Substitutions in an antibody Fv modelled against small nuclear ribonucleoprotein F

Target, small nuclear ribonucleoprotein F (Amniota): EDPRNLPLNPKPFLNGLTGKPVMVKLKWGMEYKGYLVSVDGYMNMQLANTEEYIDGALSGHLGEVLIRCNNVLYIRGVEEEEEDGEMRE

Starting Fv: VH: QVQLVESGAEVKKPGSSVKVSCKASGGTLRNSGVSWVRQAPGRGLEWMGRFLLFIDRTNYAQNFPGRVTITADKSTSTVYMELRSLTSDDTAVYYCARQNGGYYMDVWGQGTMVTVSS VL: AIRMTQSPSTLSASVGDRVTITCRASQTIFDDLAWYQQKPGKAPKLLIYDATSLQSGVPSRFSGSGSGTEFTLTISSLQPDDFATYYCQQYDHTSEWTFGQGTRLEIK

Folding the sequences together gives this model.
């Protein structure tokens, strides 16, 4: 997608989350927690070591998951469960 | 800022193997991947494979089936590449490079010359 | 594997010239493309990532454009420090990564 005449490109934000655990909430309510492996040009996200959460409770382990960007309500880092300091002093 | 330092140059005989190390300083590799890229004298760059430290995953280029093993020691921030069954066609400079997550290579080691000759 | 083809293989130019190097992928790679500069005896240096994003510390005379299968690296006004070999590289998430064959930029 060509971002001409637009001030924002979300890919730099997603690139900053690569290699980190994230939580992805889908528009229909399910959440997926896993490591963000890659993001393609359409903002589709590949997660690894992925756990599915329904109503805040772990419901399954999915391993590798490809999440289409049009299904995503939001994505966030899992900062409180992440090992801080591994990227900088 | 991460810096990558590779082990020293090597001279090897055909049929042997070589193991090159790549040590990070000034930061950690825990949220990164490390690729190995080689370059024969006067030739272009050739991707060999990678290790994704955040999920302990390896991927190898098809041109090296069964000949390349990439490993990591997270406690020392060191990644290793072993190339087996060497031939003179393996004479090259071997670079390690940090991947921004699963992506492009933003930090490169200085390169390790491996010469394979009888 | 996705083949990356650069053109030209060698380019002669003068200081101050605007130059353009192209890179073609054998199938769509979206914007998963990086450009590297390499000088003799040195490791490659990242210039452009995600097709159009300038790496920190790289002069603004470098720019990237394109998406899908056709990509361009442009140097708006060549400086003496820019004579080098340039490589494109795809990092599509579904395939092994490959480089273009390189473009050697020489002083005319």
């Amino acid at each position: 997608e060509d971002p001409r005449n637009l001030p924002l490109n979300p890919k730099p934000f997603l690139n900053g989350l690569t290699g980190k655990p994230v939580m992805v909430k889908l528009k229909w309510g399910m959440e997926y927690k896993g490591y963000l492996v890659s993001v393609d040009g359409y903002m589709n996200m590949q997660l690894a070591n992925t756990e599915e959460y329904i109503d805040g409770a772990l419901s399954g382990h999915l391993g590798e998951v490809l999440i289409r960007c049009n299904n995503v309500l939001y994505i966030r880092g899992v900062e409180e469960e992440e090992e801080d300091g591994e990227m900088r002093e | 800022q991460v810096q990558l330092v590779e082990s020293g140059a090597e001279v090897k005989k055909p049929g042997s193997s070589v193991k090159v190390s790549c040590k990070a300083s000034g930061g950690t590799l825990r949220n990164s991947g490390v690729s190995w890229v080689r370059q024969a004298p006067g030739r272009g760059l050739e991707w060999m494979g990678r290790f994704l430290l955040f999920i302990d995953r390896t991927n190898y280029a098809q041109n090296f089936p069964g000949r390349v093993t990439i490993t990591a020691d997270k406690s020392t921030s060191t990644v290793y590449m072993e190339l087996r069954s060497l031939t003179s066609d393996d004479t090259a400079v071997y670079y390690c490079a940090r991947q921004n997550g699963g992506y492009y290579m933003d930090v490169w080691g200085q390169g390790t010359m491996v010469t394979v000759s009888s | 594997a996705i083949r990356m083809t650069q053109s030209p293989s060698t380019l002669s130019a003068s200081v101050g010239d605007r130059v353009t190097i192209t890179c073609r992928a054998s199938q769509t790679i979206f914007d998963d493309l990086a450009w590297y500069q390499q000088k003799p005896g040195k490791a490659p240096k990242l210039l452009i990532y995600d097709a159009t994003s300038l790496q920190s510390g790289v002069p603004s005379r470098f720019s990237g454009s394109g998406s899908g299968t056709e990509f361009t690296l442009t140097i708006s006004s060549l400086q003496p420090d820019d004579f080098a070999t340039y490589y494109c590289q795809q990092y599509d998430h579904t395939s092994e990564w490959t480089f273009g064959q390189g473009t050697r930029l020489e002083i005319k």

All structures and outcomes described here were computed, and none was measured. Binder residues carry the prefix H: (heavy chain) or L: (light chain), and target residues have none. Numbering is sequential along each chain rather than by an antibody scheme.

The site comprised a helix bearing K11 and N15, the adjoining T18 and G19, and a stretch of strand from Y35 to D40 leading into a loop at G41 and Y42. In the starting model, H:F54 and H:I55 lay against the Y35 end, H:N31 hydrogen-bonded to the G19 backbone, and H:R57 formed a salt bridge with E64. H:Y103 sat between helix and strand. L:D31, L:D32 and L:D50 paired with K11, while L:F30 and L:H93 covered the region from D40 to Y42. Each variant was compared with its parent sequence, the best design at that point.

1. L:H93F replaced a CDR-L3 histidine that rested against D40. The variant ranked worse, and the parent sequence was kept. No reliable pose was obtained, so the phenylalanine's contacts were unknown. Losing a polar ring beside an acidic residue may have been unfavorable in this background.

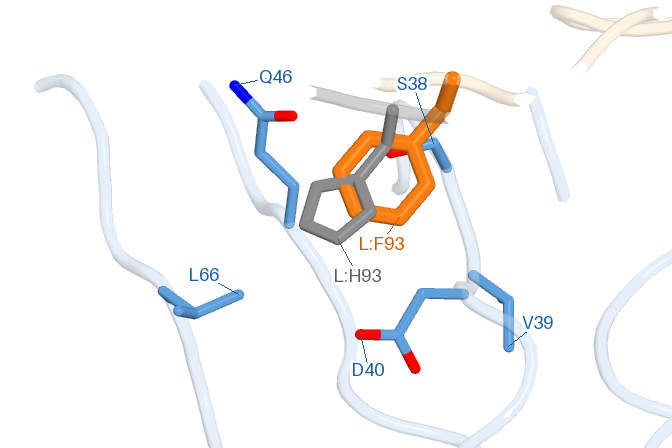
L:H93F with target residues S38, V39, D40, Q46 and L66; in the close-ups, the old side chain is gray, the new one orange and the target's residues blue. Dashes in these pictures mark polar contacts in a single prediction; the description keeps to bonds found in a majority of the models.

2. H:Y103L changed the CDR-H3 tyrosine that contacted N15, T18 and S38 and hydrogen-bonded to the V39 backbone. The substitution was predicted to be beneficial and was carried forward. Leucine retained T18 and S38 without the hydrogen bond, and H:N31 gained close contact with G19. A smaller hydrophobic side chain probably fitted better between helix and strand, letting the heavy chain settle against the target.

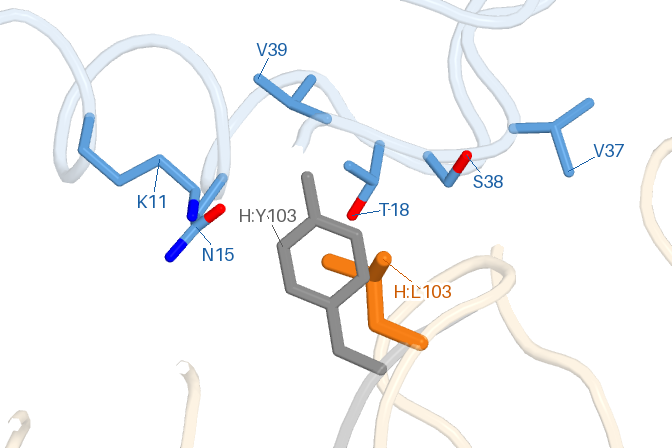
H:Y103L with K11, N15, T18 and V37 to V39.

3. H:L103Y restored the tyrosine in place of the leucine touching T18 and S38, and L:D32I replaced a CDR-L1 aspartate that now only grazed V39 and D40. The pair underperformed in silico and was dropped. Its binding mode could not be assigned with confidence. The reversion presumably surrendered the preceding gain. Because this variant differed from the starting Fv only at L:32, the uncertain pose also suggested that the branched, nonpolar isoleucine was poorly accommodated.

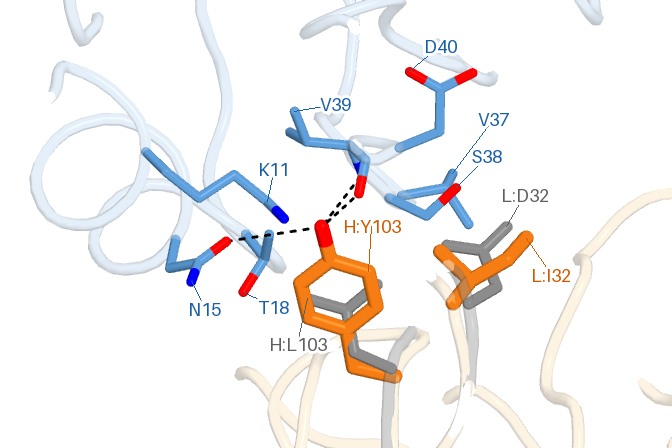
H:L103Y and L:D32I with K11, N15, T18 and V37 to D40.

4. H:N31R altered a CDR-H1 asparagine that lay against G19 and K20 and hydrogen-bonded to both the G19 backbone and E80. The variant was expected to be a far weaker binder and was discarded. It had no dependable pose. Although arginine could in principle pair with E80, it was probably too long to reproduce the short-range backbone bond, and it would have brought positive charge close to K20.

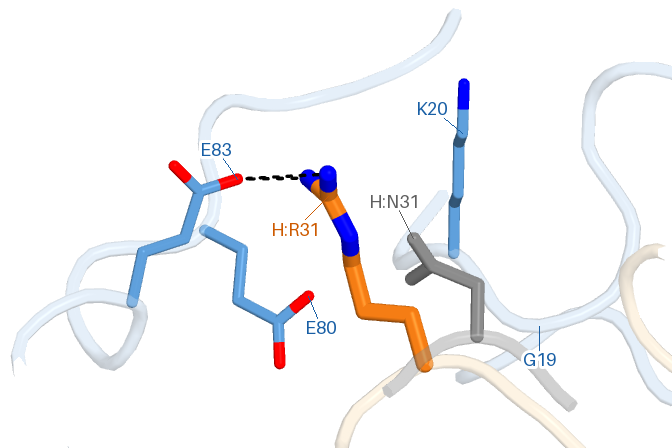
H:N31R with G19, K20, E80 and E83.

5. H:T28K and H:R57Y replaced, respectively, a CDR-H1 threonine hydrogen-bonded to E86 in the target's acidic tail and the CDR-H2 arginine paired with E64. This variant ranked far worse, leaving the parent sequence in place. Its position on the target was unresolved. Tyrosine could not have maintained the salt bridge, which offered a plausible explanation, but neither substitution was tested alone.

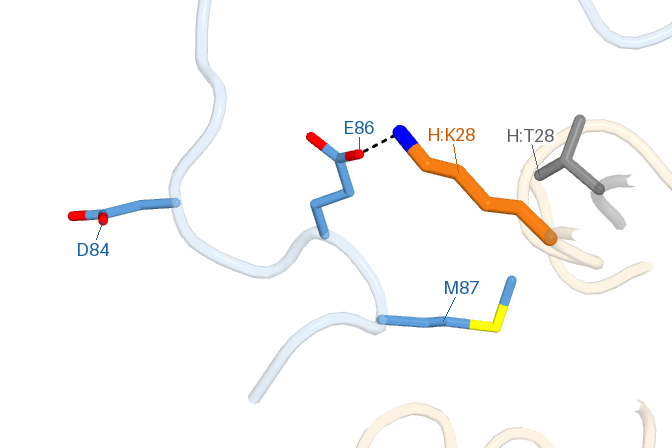
H:T28K with D84, E86 and M87.

6. H:L29K placed a charge at a CDR-H1 position with no stable target contact. The modelled interaction became weaker, and the substitution was not retained. Lysine likewise found no steady partner, but the pose shifted: H:R98 gained a salt bridge with E89, and H:L103 lost T18. This position commonly points inward to support the loop, so the effect may have been indirect, with the new link to the tail failing to offset the disturbance.

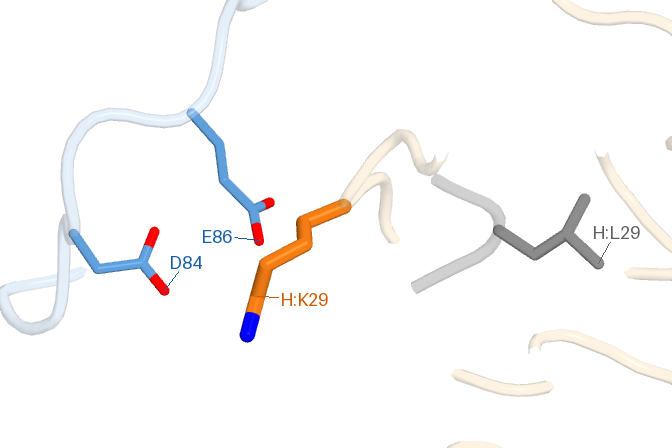
H:L29K with D84 and E86, the old binder superimposed on the new pose.

7. H:F54A removed the CDR-H2 ring lying on G19, Y35 and V37, while L:D50P removed the CDR-L2 carboxylate that formed a salt bridge with K11 and a hydrogen bond with N15. The combination was predicted to be strongly deleterious and was rejected. No trustworthy complex emerged. Alanine would cover little of the hydrophobic patch, and proline would lose both polar interactions while constraining the backbone. Their shares of the loss could not be separated.

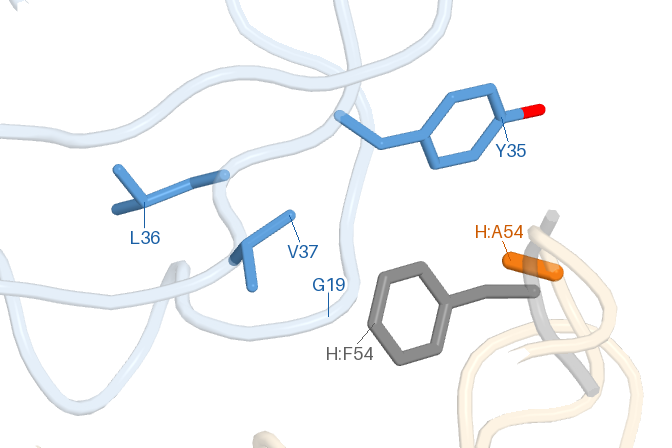
H:F54A with G19, Y35, L36 and V37.

8. H:G27P substituted a CDR-H1 glycine that made no persistent contact with the target. The change was predicted to be neutral, so the parent sequence stood. Proline also stayed clear of the target. The loop apparently tolerated a more rigid residue here without benefiting from it.

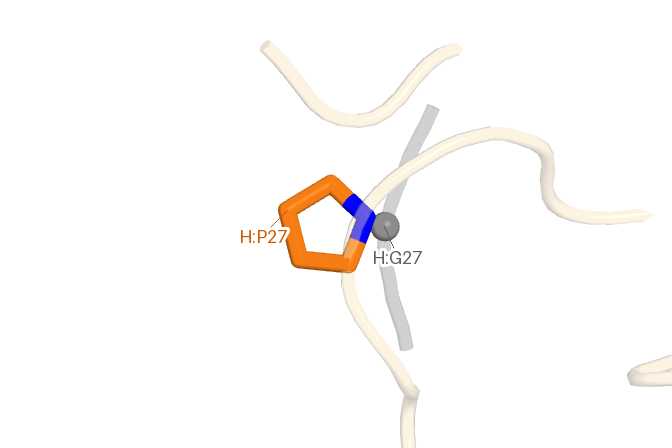
H:G27P, with the old binder superimposed on the new pose and no target residue near enough to be drawn.

9. L:F30S exchanged the CDR-L1 phenylalanine resting on Y42 for a small polar residue. The variant outperformed the parent sequence in silico and replaced it. Serine kept the Y42 contact and added a hydrogen bond to the G41 backbone. Glycine leaves its backbone accessible, and a short hydroxyl-bearing side chain seemed to exploit this better than an aromatic ring could.

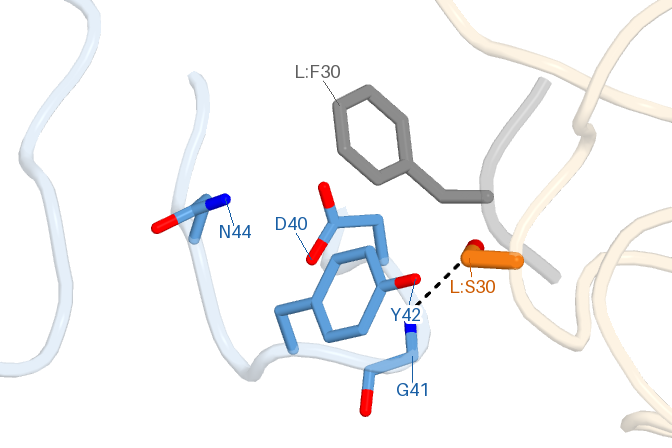
L:F30S with D40, G41, Y42 and N44.

10. L:S30N lengthened the residue that now bonded to the G41 backbone and touched Y42. It ranked worse, and serine was retained. Asparagine still met Y42 but hydrogen-bonded to D40 instead of G41, and H:N31 lost its bond to E80. Polarity alone therefore appeared insufficient: the position seemed to favor serine's shorter reach to the loop backbone.

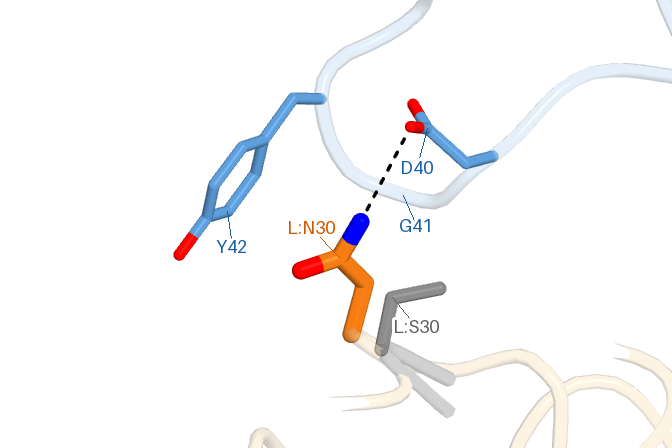
L:S30N with D40, G41 and Y42.

11. H:N31R was introduced again, now alongside L:S30, with the asparagine still contacting G19 and K20 and bonded to the G19 backbone and E80. The modelled interaction was much weaker, and the variant was set aside. Once more the pose was indeterminate. The same result in both backgrounds supported a local preference for the compact, neutral amide.

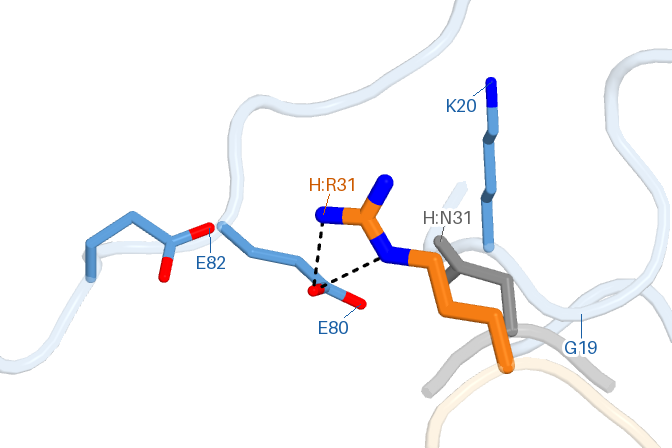
H:N31R with G19, K20, E80 and E82.

12. L:D32S replaced an aspartate lying against D40, and L:H93F replaced a histidine in only glancing contact with S38, D40, Q46 and L66. The variant was expected to be a stronger binder and became the parent sequence. Serine merely brushed V39 and D40, whereas phenylalanine settled against S38, V39, D40, N44, Q46 and L66. Removing a carboxylate beside D40 may have relieved repulsion and made room for the ring. Since L:H93F alone had ranked worse in variant 1, its effect appeared to depend on context. That context also included H:L103 and L:S30, and L:D32S was never tested alone, so neither new substitution could be credited separately.

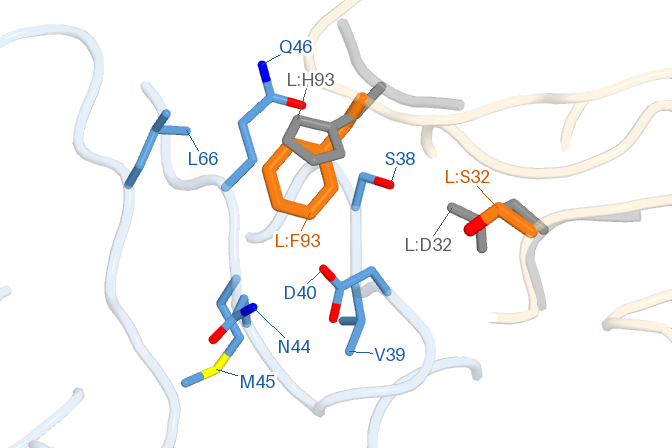
L:H93F and L:D32S with S38 to D40, N44 to Q46 and L66.

13. H:L52F enlarged a CDR-H2 leucine at the edge of V37, and H:Y104D replaced a CDR-H3 tyrosine that lightly touched N15. Together they were predicted to be deleterious and were not adopted. H:F52 made fuller contact with V37, while H:D104 had no stable target partner. L:F93 also gained V37 but lost V39, D40 and N44. The added contact at V37 thus seemed to come at the expense of the light chain's fit, although either substitution could have caused the rearrangement.

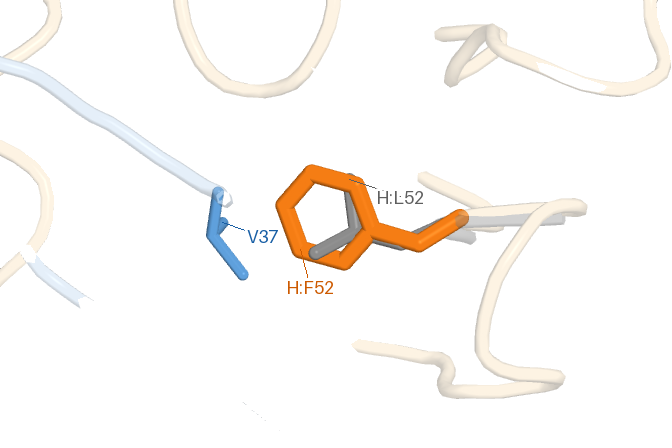
H:L52F with V37.

14. H:F54Q put a polar amide in place of the ring covering G19, Y35 and V37. The variant underperformed by a wide margin in silico and was discarded. It could not be placed reliably on the target. Unlike variant 7, it isolated this position, and the result suggested that the patch needed a broad hydrophobic face that neither glutamine nor alanine offered.

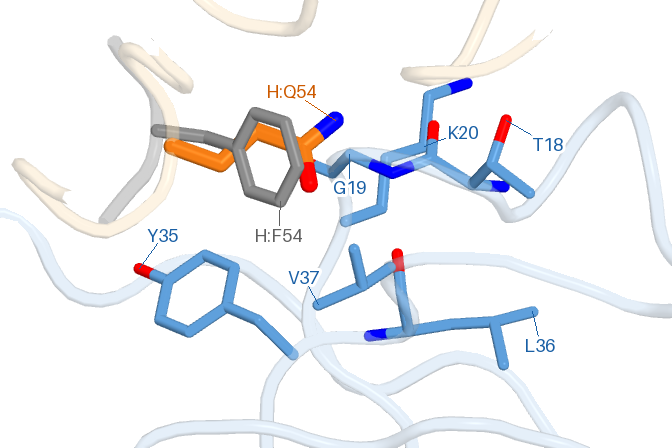
H:F54Q with T18 to K20 and Y35 to V37, the variant superimposed on the earlier design's pose.

15. H:N100D added a negative charge to a CDR-H3 residue whose backbone hydrogen-bonded to T18. It ranked far worse, and the parent sequence was unchanged. Aspartate held no steady target contact. H:G102 lost its backbone-to-backbone bond with V37, H:L103 lost N15, and H:N31 lost its close packing with G19. New contacts of H:R57 with E64 and L:D31 with K11 did not compensate. Because aspartate has the same backbone as asparagine, the charge probably acted by disturbing the loop's shape or placement.

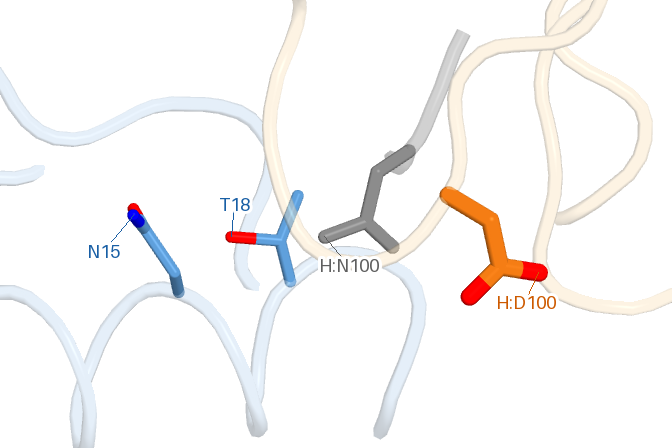
H:N100D with N15 and T18.

The best design overall was variant 12, carrying H:Y103L, L:F30S, L:D32S and L:H93F. It ranked far better than the starting Fv, and its interface was predicted with moderate confidence.

Final Fv: VH: QVQLVESGAEVKKPGSSVKVSCKASGGTLRNSGVSWVRQAPGRGLEWMGRFLLFIDRTNYAQNFPGRVTITADKSTSTVYMELRSLTSDDTAVYYCARQNGGLYMDVWGQGTMVTVSS VL: AIRMTQSPSTLSASVGDRVTITCRASQTISDSLAWYQQKPGKAPKLLIYDATSLQSGVPSRFSGSGSGTEFTLTISSLQPDDFATYYCQQYDFTSEWTFGQGTRLEIK

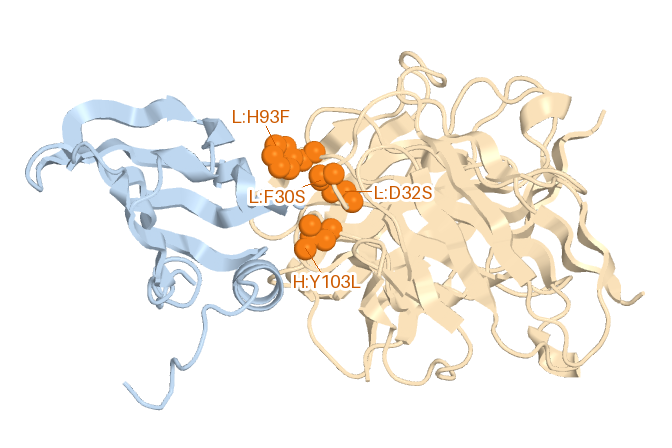
The whole final complex, with the target pale blue, the binder pale orange and the side chains that differ from the start shown as orange spheres.

The predictions favored hydrophobic cover of the target's strand, combined with short-range hydrogen bonds to its backbone. The preferred residues were phenylalanine at H:54 over G19, Y35 and V37, and leucine rather than tyrosine at H:103 against N15, T18 and S38. Phenylalanine at L:93 spanned S38 to D40, N44, Q46 and L66, but was favored only in a design that also had L:S32, L:S30 and H:L103. Compact, neutral polar residues suited the other key positions: asparagine at H:31 for G19 and E80, serine at L:30 for G41, and asparagine at H:100, in the loop whose backbone met T18 and V37. The salt bridges from H:R57 to E64 and L:D50 to K11 persisted in the final model, as did H:I55 against Y35 and A48, although none was tested in isolation.

The predictions disfavored a polar replacement at H:54, a larger side chain at L:30, arginine at H:31 and a negative charge at H:100. Despite the target's acidic tail, no variant that added positive charge to CDR-H1 ranked better, and new contacts did not help when established ones around T18, G19 or V37 to D40 were lost.